Interviewer: A tryptophan on a loop of the target, a plant glutathione peroxidase, is the landmark of this site, and a 75-residue minibinder lies across it.

The target's sequence is: MGLVESVPEKSVHEFIVKDYRGKDVDLSIYKGKVLLIVNVASKCGFTNIQVPQLTELYKKYKDQGFEVLAFPCNQFLYQSPGTSEQQRKFACERFKADYPVFRKACVNGPKTLPLYKFLKASKINGETEWANRVKWNFTKFLIDVDGKVIYRRGLNTPPFKMEDRIVKALEDRAARTQTKY

The starting binder is: MKYTKKELQEGILEILDILEKYGMIPNKEEAKKMIKENPEEAFLQLIAAYAILKSMGMASEKELKELEKFIKKYQ

Modelled complex:
Amino acid sequence: MGLVESVPEKSVHEFIVKDYRGKDVDLSIYKGKVLLIVNVASKCGFTNIQVPQLTELYKKYKDQGFEVLAFPCNQFLYQSPGTSEQQRKFACERFKADYPVFRKACVNGPKTLPLYKFLKASKINGETEWANRVKWNFTKFLIDVDGKVIYRRGLNTPPFKMEDRIVKALEDRAARTQTKY
Amino acid sequence: MKYTKKELQEGILEILDILEKYGMIPNKEEAKKMIKENPEEAFLQLIAAYAILKSMGMASEKELKELEKFIKKYQ
Repeated sequence: MGLVESVPEKSVHEFIVKDYRGKDVDLSIYKGKVLLIVNVASKCGFTNIQVPQLTELYKKYKDQGFEVLAFPCNQFLYQSPGTSEQQRKFACERFKADYPVFRKACVNGPKTLPLYKFLKASKINGETEWANRVKWNFTKFLIDVDGKVIYRRGLNTPPFKMEDRIVKALEDRAARTQTKY
Repeated sequence: MKYTKKELQEGILEILDILEKYGMIPNKEEAKKMIKENPEEAFLQLIAAYAILKSMGMASEKELKELEKFIKKYQ
């Protein structure tokens, strides 16, 4: 195989991340799906609101091509302590979170997961480093079928308040598949 | 205004109860550890927490002014 000199067009599908056990997950498996990518915390005071709503949205829309990708993050005043396995176990057992929970990640600073560097660089975030910075737990990035960030909201917007944008993205997904005869 | 790392740590600790009261943090012991280790990053997070609380209409005017005064002191 020759030297690759081109950089492929960026989308979330170009990234490999680790699941809670440290196994590689190539996000290209999510091509054609609408994704909600969320940094989560087990010990935040809003966990009892945010996680059940994420779980309910996933249940409601998964068969229409919707996925929730949850990344535990301890960076906001250390509110997600413990191992990636413990964070996944907490979400699954307490909240019946059936969507993927990945390895704990950094979302700000020099150790930021490459996926999060991409998410924060999207033009919908604004032009400054401060505007692009993940502000707190439960920052939610809505991703279209092409792997592009189309919507972002933080802690002050619970998941149910994003439902109309999720539905719109799923309608656009369905329309693209309906153009074939 | 100039300040030492220790002065910033102590200042953040004094307003941490407001964050706890409104559910931004439920575990002060872990927060105190992070503040000790990296008070400059903790300060940036306080600026974000202030903006979030203000946008949500949760904290009182007095509490928001207290947070704002703290931010201006160390900014």

What do the comparisons rest on?

Designer: The structures and outcomes all come from computational prediction, with nothing measured in an assay.

Interviewer: Is there any binding benefit from the binder substitutions Met24Phe and Met34Gln together?

Designer: None; the pair is a predicted liability. In the binder's loop, Phe24 keeps methionine's contacts with target Trp136 and Leu155 and adds Phe46. On helix 2, Gln34 stays against target Leu77 and Tyr78 and adds hydrogen bonds to the Gln75 and Leu77 backbone. However, binder Glu37 loses its packing against target Tyr78, and binder Met58 leaves Phe46, which may outweigh the gains.

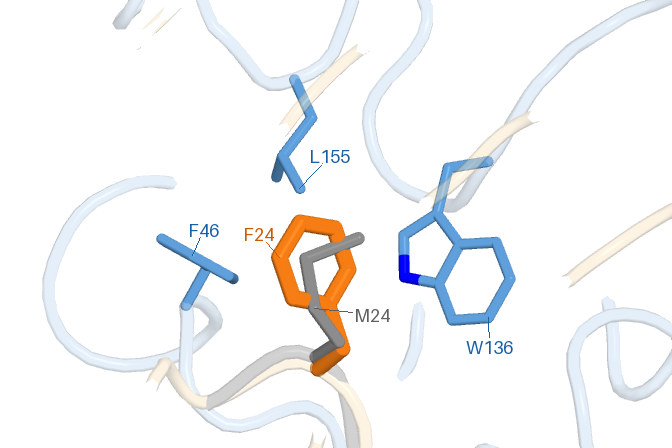
Met24Phe is shown with the old side chain gray, the new one orange, and target Phe46, Trp136 and Leu155 blue. These views use one predicted model apiece and draw its polar contacts as dashes; some don't hold up in repeat predictions, and the text doesn't count them.

Interviewer: Pick the word for binding with Gln45Asn: stronger or weaker?

Designer: Weaker, in the prediction. Gln45, on helix 3, hydrogen-bonds to the target backbone at Gln75 and Leu77. Asparagine, one carbon shorter, keeps only the Leu77 bond, though it still meets Phe76 and Trp136. Reach probably matters here.

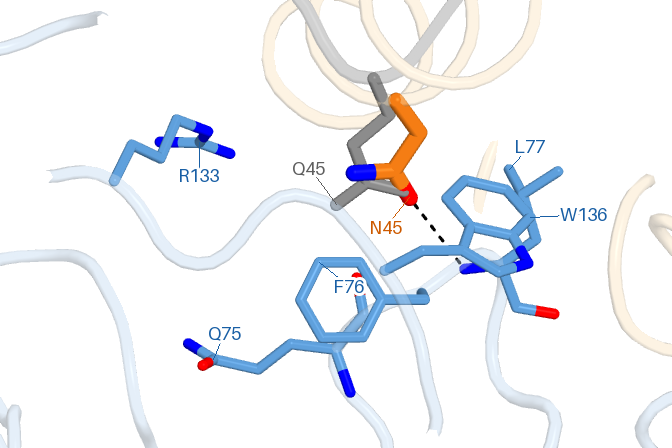
Gln45Asn is shown with target Gln75, Phe76, Leu77 and Trp136.

Interviewer: Does Tyr22Val with Glu30Gln favour or disfavour binding?

Designer: It strongly disfavours predicted binding. Originally Tyr22, on helix 1, grazes target Phe46, while Glu30, on helix 2, rests against target Tyr78. The new design cannot be placed reliably, and neither substitution can be singled out.

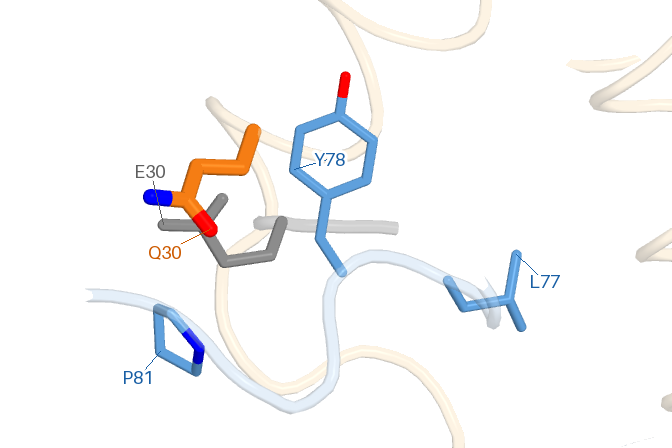
Glu30Gln is shown with target Leu77, Tyr78 and Pro81.

Interviewer: Is binding enhanced by Glu30Lys?

Designer: No, it is predicted to be greatly diminished. The substitution reverses a charge beside target Tyr78, but with no dependable bound structure, the contacts cannot explain the loss.

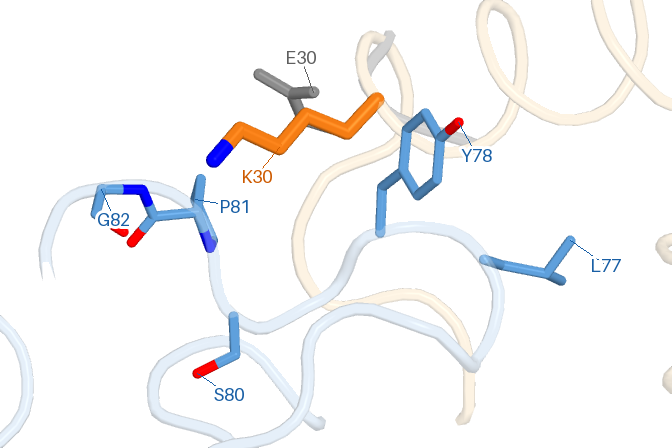
Glu30Lys is laid onto the earlier design's pose, near target Leu77, Tyr78 and Pro81.

Interviewer: Any benefit from Leu44Met?

Designer: None; modelled binding is worse. Leu44, on helix 3, touches target Trp130 and Arg133. The more flexible methionine keeps only Trp130, and binder Ala48 loses its own contact with that ring, suggesting a looser fit.

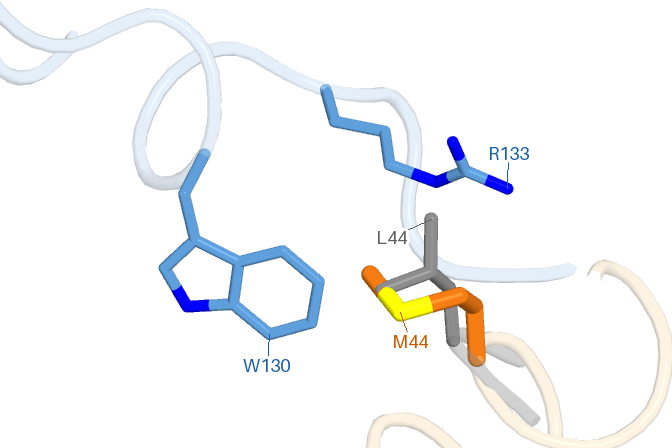
Leu44Met is shown with target Trp130 and Arg133.

Interviewer: Stronger or weaker with Met24Phe alone?

Designer: Neither; predicted binding is about equal. The ring adds target Phe46 and its backbone bonds to target Gln79, but binder Ile25, Pro26 and Glu30 each lose a contact. This points to Met34Gln as the burden in the earlier pair. The starting sequence remains the best design so far.

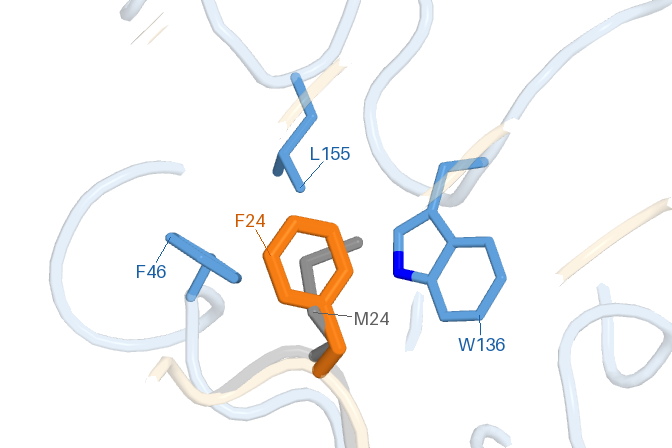
Met24Phe is shown with target Phe46, Trp136 and Leu155.

Interviewer: Does Ile25Val favour or disfavour binding?

Designer: It favours predicted binding, giving the best design so far. One carbon smaller, this loop residue keeps target Leu77 and gives up Gln79. The loop may settle more easily, though a lost contact hardly explains a gain. Val25 is carried forward.

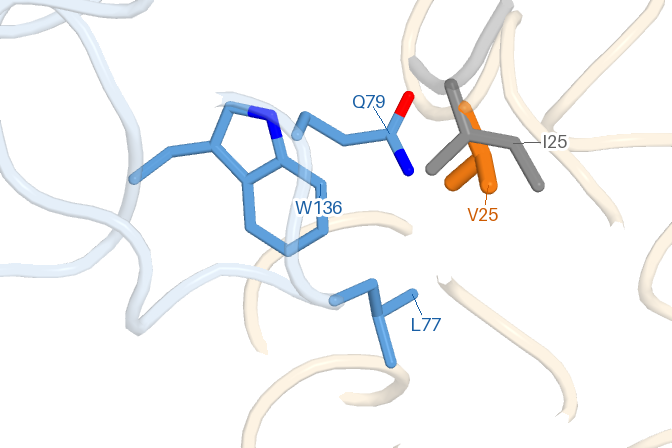
Ile25Val is shown with target Leu77, Gln79 and Trp136.

Interviewer: Is binding enhanced by adding Ala42Tyr?

Designer: No, computed binding falls sharply. Ala42, on helix 3, only brushes target Leu77. The tyrosine design has no trustworthy placement, perhaps because there is no room for a ring.

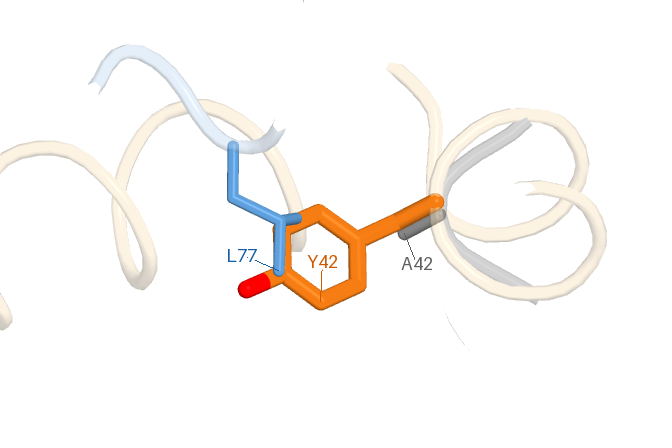
Ala42Tyr is laid onto the earlier design's pose, beside target Leu77.

Interviewer: Any benefit from Ala42Met with Leu44Phe?

Designer: None; they are a large predicted liability, leaving the complex uncertain. Both add bulk, one beside target Leu77 and the other by Trp130 and Arg133. Crowding at binder position 42 would fit the tyrosine result, but either substitution could be responsible.

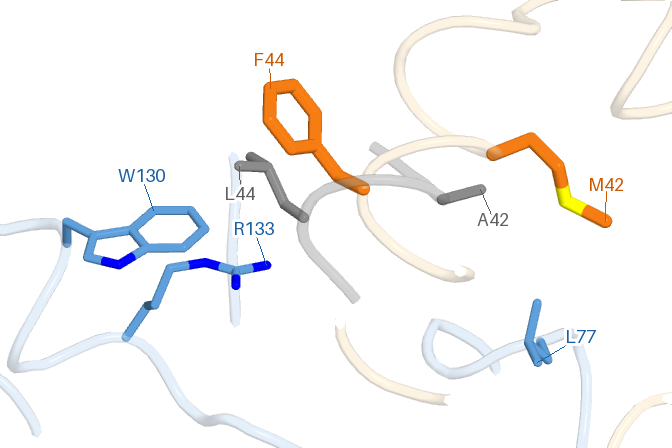
Leu44Phe and Ala42Met are shown with target Leu77, Trp130 and Arg133.

Interviewer: Stronger or weaker with Leu44Val and Met56Ser?

Designer: Much weaker, as modelled, with no reliable arrangement. Both shorten helix 3 side chains: Leu44 reaches target Trp130 and Arg133, and Met56 reaches target Phe46 and Asn156. Lost packing at either spot is a plausible cause.

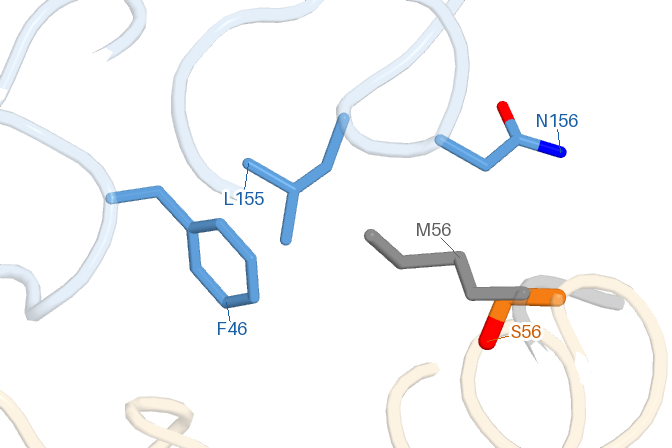
Met56Ser is laid onto the earlier design's pose, near target Phe46, Leu155 and Asn156.

Interviewer: Does Met24Ala with Lys33Tyr favour or disfavour binding?

Designer: It heavily disfavours predicted binding, and no convincing complex emerges. In the best design so far, Met24 touches target Phe46, Trp136 and Leu155, while Lys33, on helix 2, lies against target Tyr78. Alanine probably leaves that hydrophobic patch unfilled, although the tyrosine may also contribute.

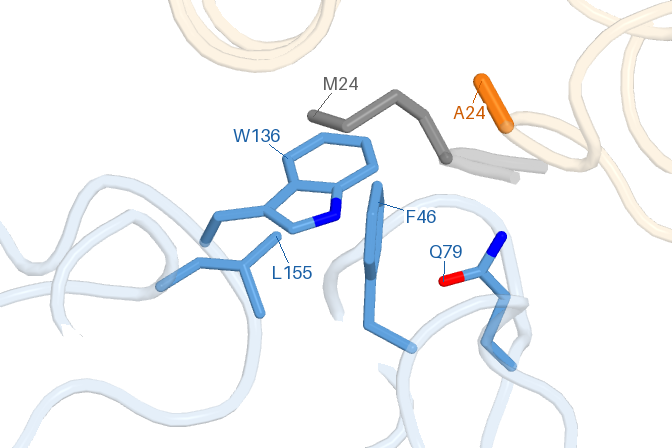
Met24Ala is shown with target Phe46, Gln79, Trp136 and Leu155.

Interviewer: Is binding enhanced by Met24Phe now that Val25 is present?

Designer: Yes, predicted binding is enhanced, and Phe24 joins the best design so far. It meets the same three hydrophobic residues as methionine and adds a backbone bond to target Gln79. Binder Ala31 gains contact with target Leu77 as Val25 loses it. An aromatic ring plausibly suits Phe46 and Trp136, but since it makes no difference alongside Ile25, its value seems to depend on its neighbour.

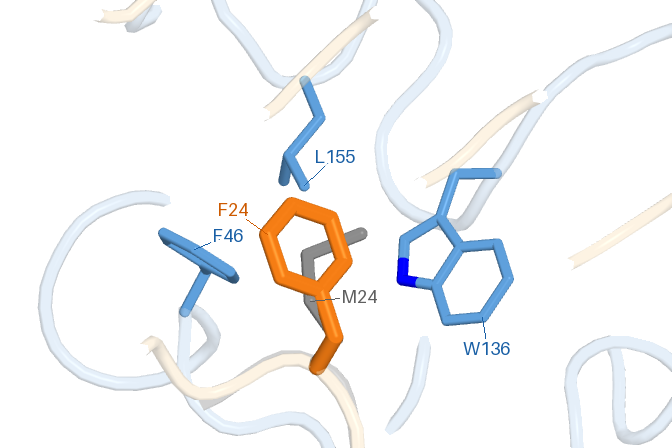
Met24Phe is shown among target Phe46, Trp136 and Leu155.

Interviewer: Any benefit from adding Met34Gln alone?

Designer: None; it is a predicted liability. Glutamine retains target Leu77 and Tyr78 and adds bonds to the Gln75 and Leu77 backbone. In this setting, those bonds may not repay the cost of stripping water from an amide.

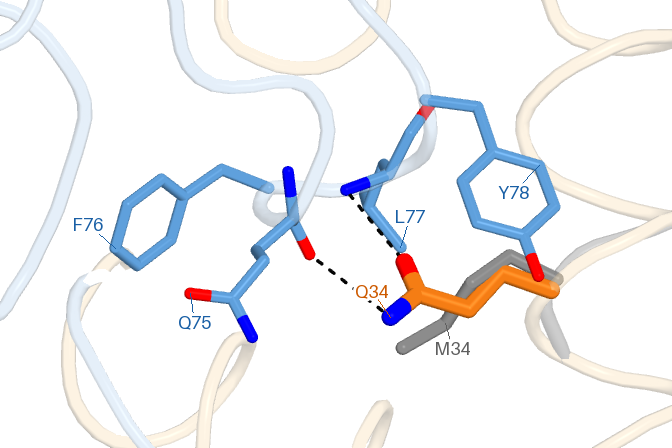
Met34Gln is shown with target Gln75, Phe76, Leu77 and Tyr78.

Interviewer: Stronger or weaker with Leu44Lys?

Designer: Neither; computed binding is about equal, so leucine stays. Lysine loses target Trp130 and brings a like charge near Arg133, yet still lies against it. Since methionine loses Arg133 and fares worse, that packing may matter more than the charge.

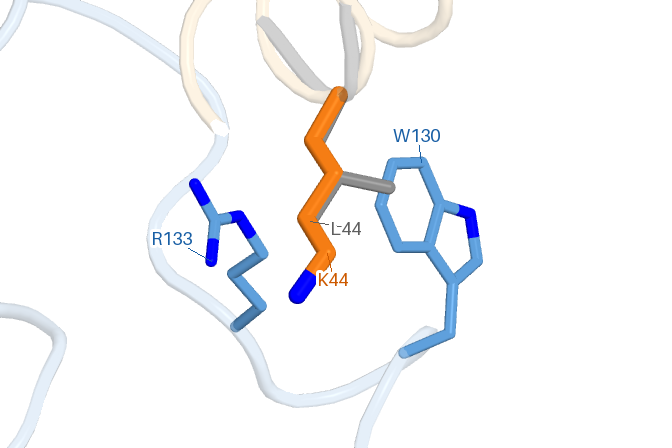
Leu44Lys is shown with target Trp130 and Arg133.

Interviewer: Does Ala31Ile favour or disfavour binding?

Designer: It strongly disfavours binding in the prediction. Ala31, on helix 2, puts its methyl group against target Leu77. A larger, branched side chain may crowd that spot, though there is no credible pose to confirm it.

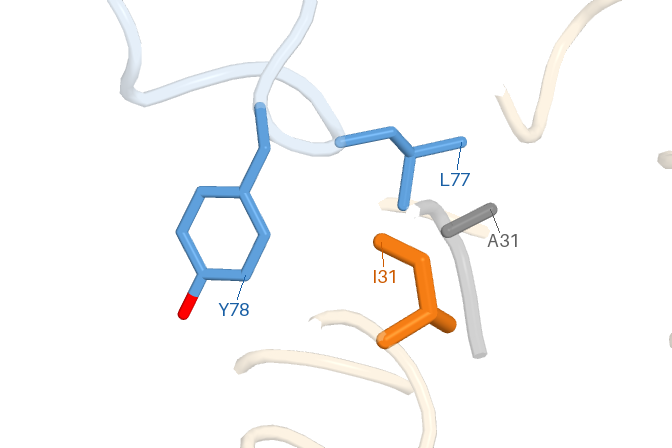
Ala31Ile is shown with target Leu77 and Tyr78.

Interviewer: Is binding enhanced by Pro26Gly with Met34Gln?

Designer: Yes, it is predicted to be enhanced, and both are kept. Pro26 touches target Cys44 and Gln79; glycine instead makes a backbone-to-backbone hydrogen bond with Leu77. Gln34 keeps methionine's packing and bonds to the target backbone at Asn74, Leu77 and Tyr78. Binder Asn27 and Glu30 gain contact with Tyr78, while Lys33 leaves it and Glu37 loses its hydrogen bond there. A more flexible loop may let glutamine sit better, but without a design changing only Pro26, the credit belongs to the pair.

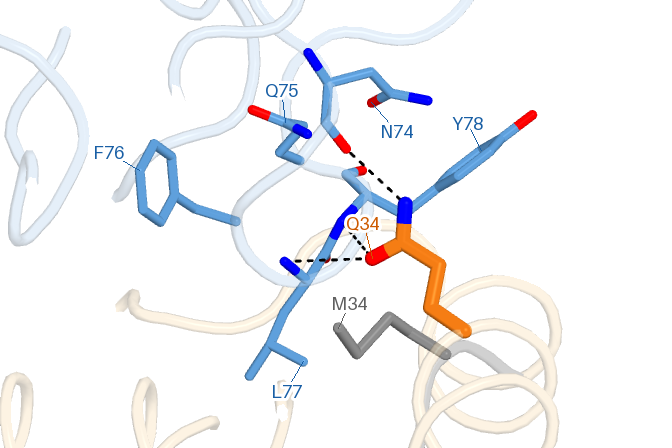
Met34Gln is shown with target Asn74, Gln75, Leu77 and Tyr78.

Interviewer: Any benefit from Phe24Asn?

Designer: None; it is a severe predicted liability, with no reliable placement. A small polar amide probably cannot replace the ring against target Phe46, Trp136 and Leu155.

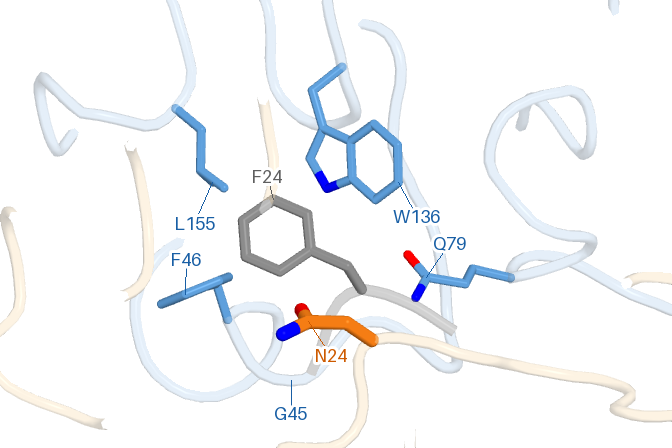
Phe24Asn is shown with target Phe46, Gln79, Trp136 and Leu155.

Interviewer: Which design is best overall?

Designer: The one carrying Met24Phe, Ile25Val, Pro26Gly and Met34Gln. Its interface is confidently modelled, and its predicted binding is far better than at the start.

Its sequence is: MKYTKKELQEGILEILDILEKYGFVGNKEEAKKQIKENPEEAFLQLIAAYAILKSMGMASEKELKELEKFIKKYQ

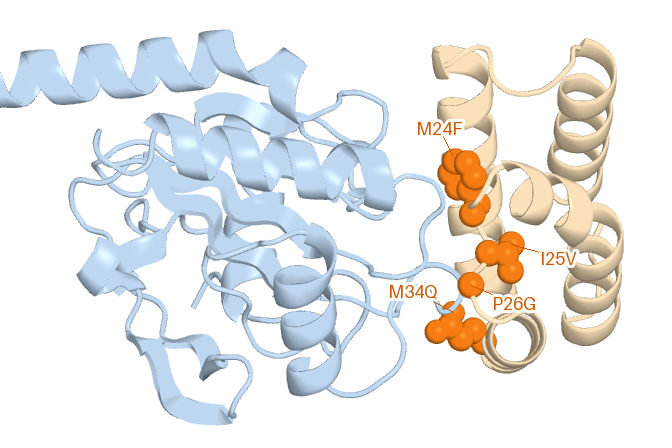
The final complex is shown with the target pale blue, the binder pale orange, and side chains that differ from the start as orange spheres.

Interviewer: What does this target want from a binder?

Designer: In the binder's loop, the predictions favour a large hydrophobic residue at 24 against target Phe46, Trp136 and Leu155, preferably phenylalanine with valine at 25. They also favour hydrogen bonds to the target backbone from Asn74 to Tyr78, supplied by binder Gln45 and by Gly26 paired with Gln34. Along helix 3, the best design keeps Leu44 against target Trp130 and Arg133, although lysine is tolerated. It also retains Glu41 in a salt bridge with target Arg133 and Met56 against target Phe46, neither changed on its own.

The predictions argue against bulk in place of binder Ala31 and Ala42 beside target Leu77, lysine at 30, methionine at 44, a shorter amide at 45, glutamine at 34 while proline remains at 26, and a small polar residue at 24.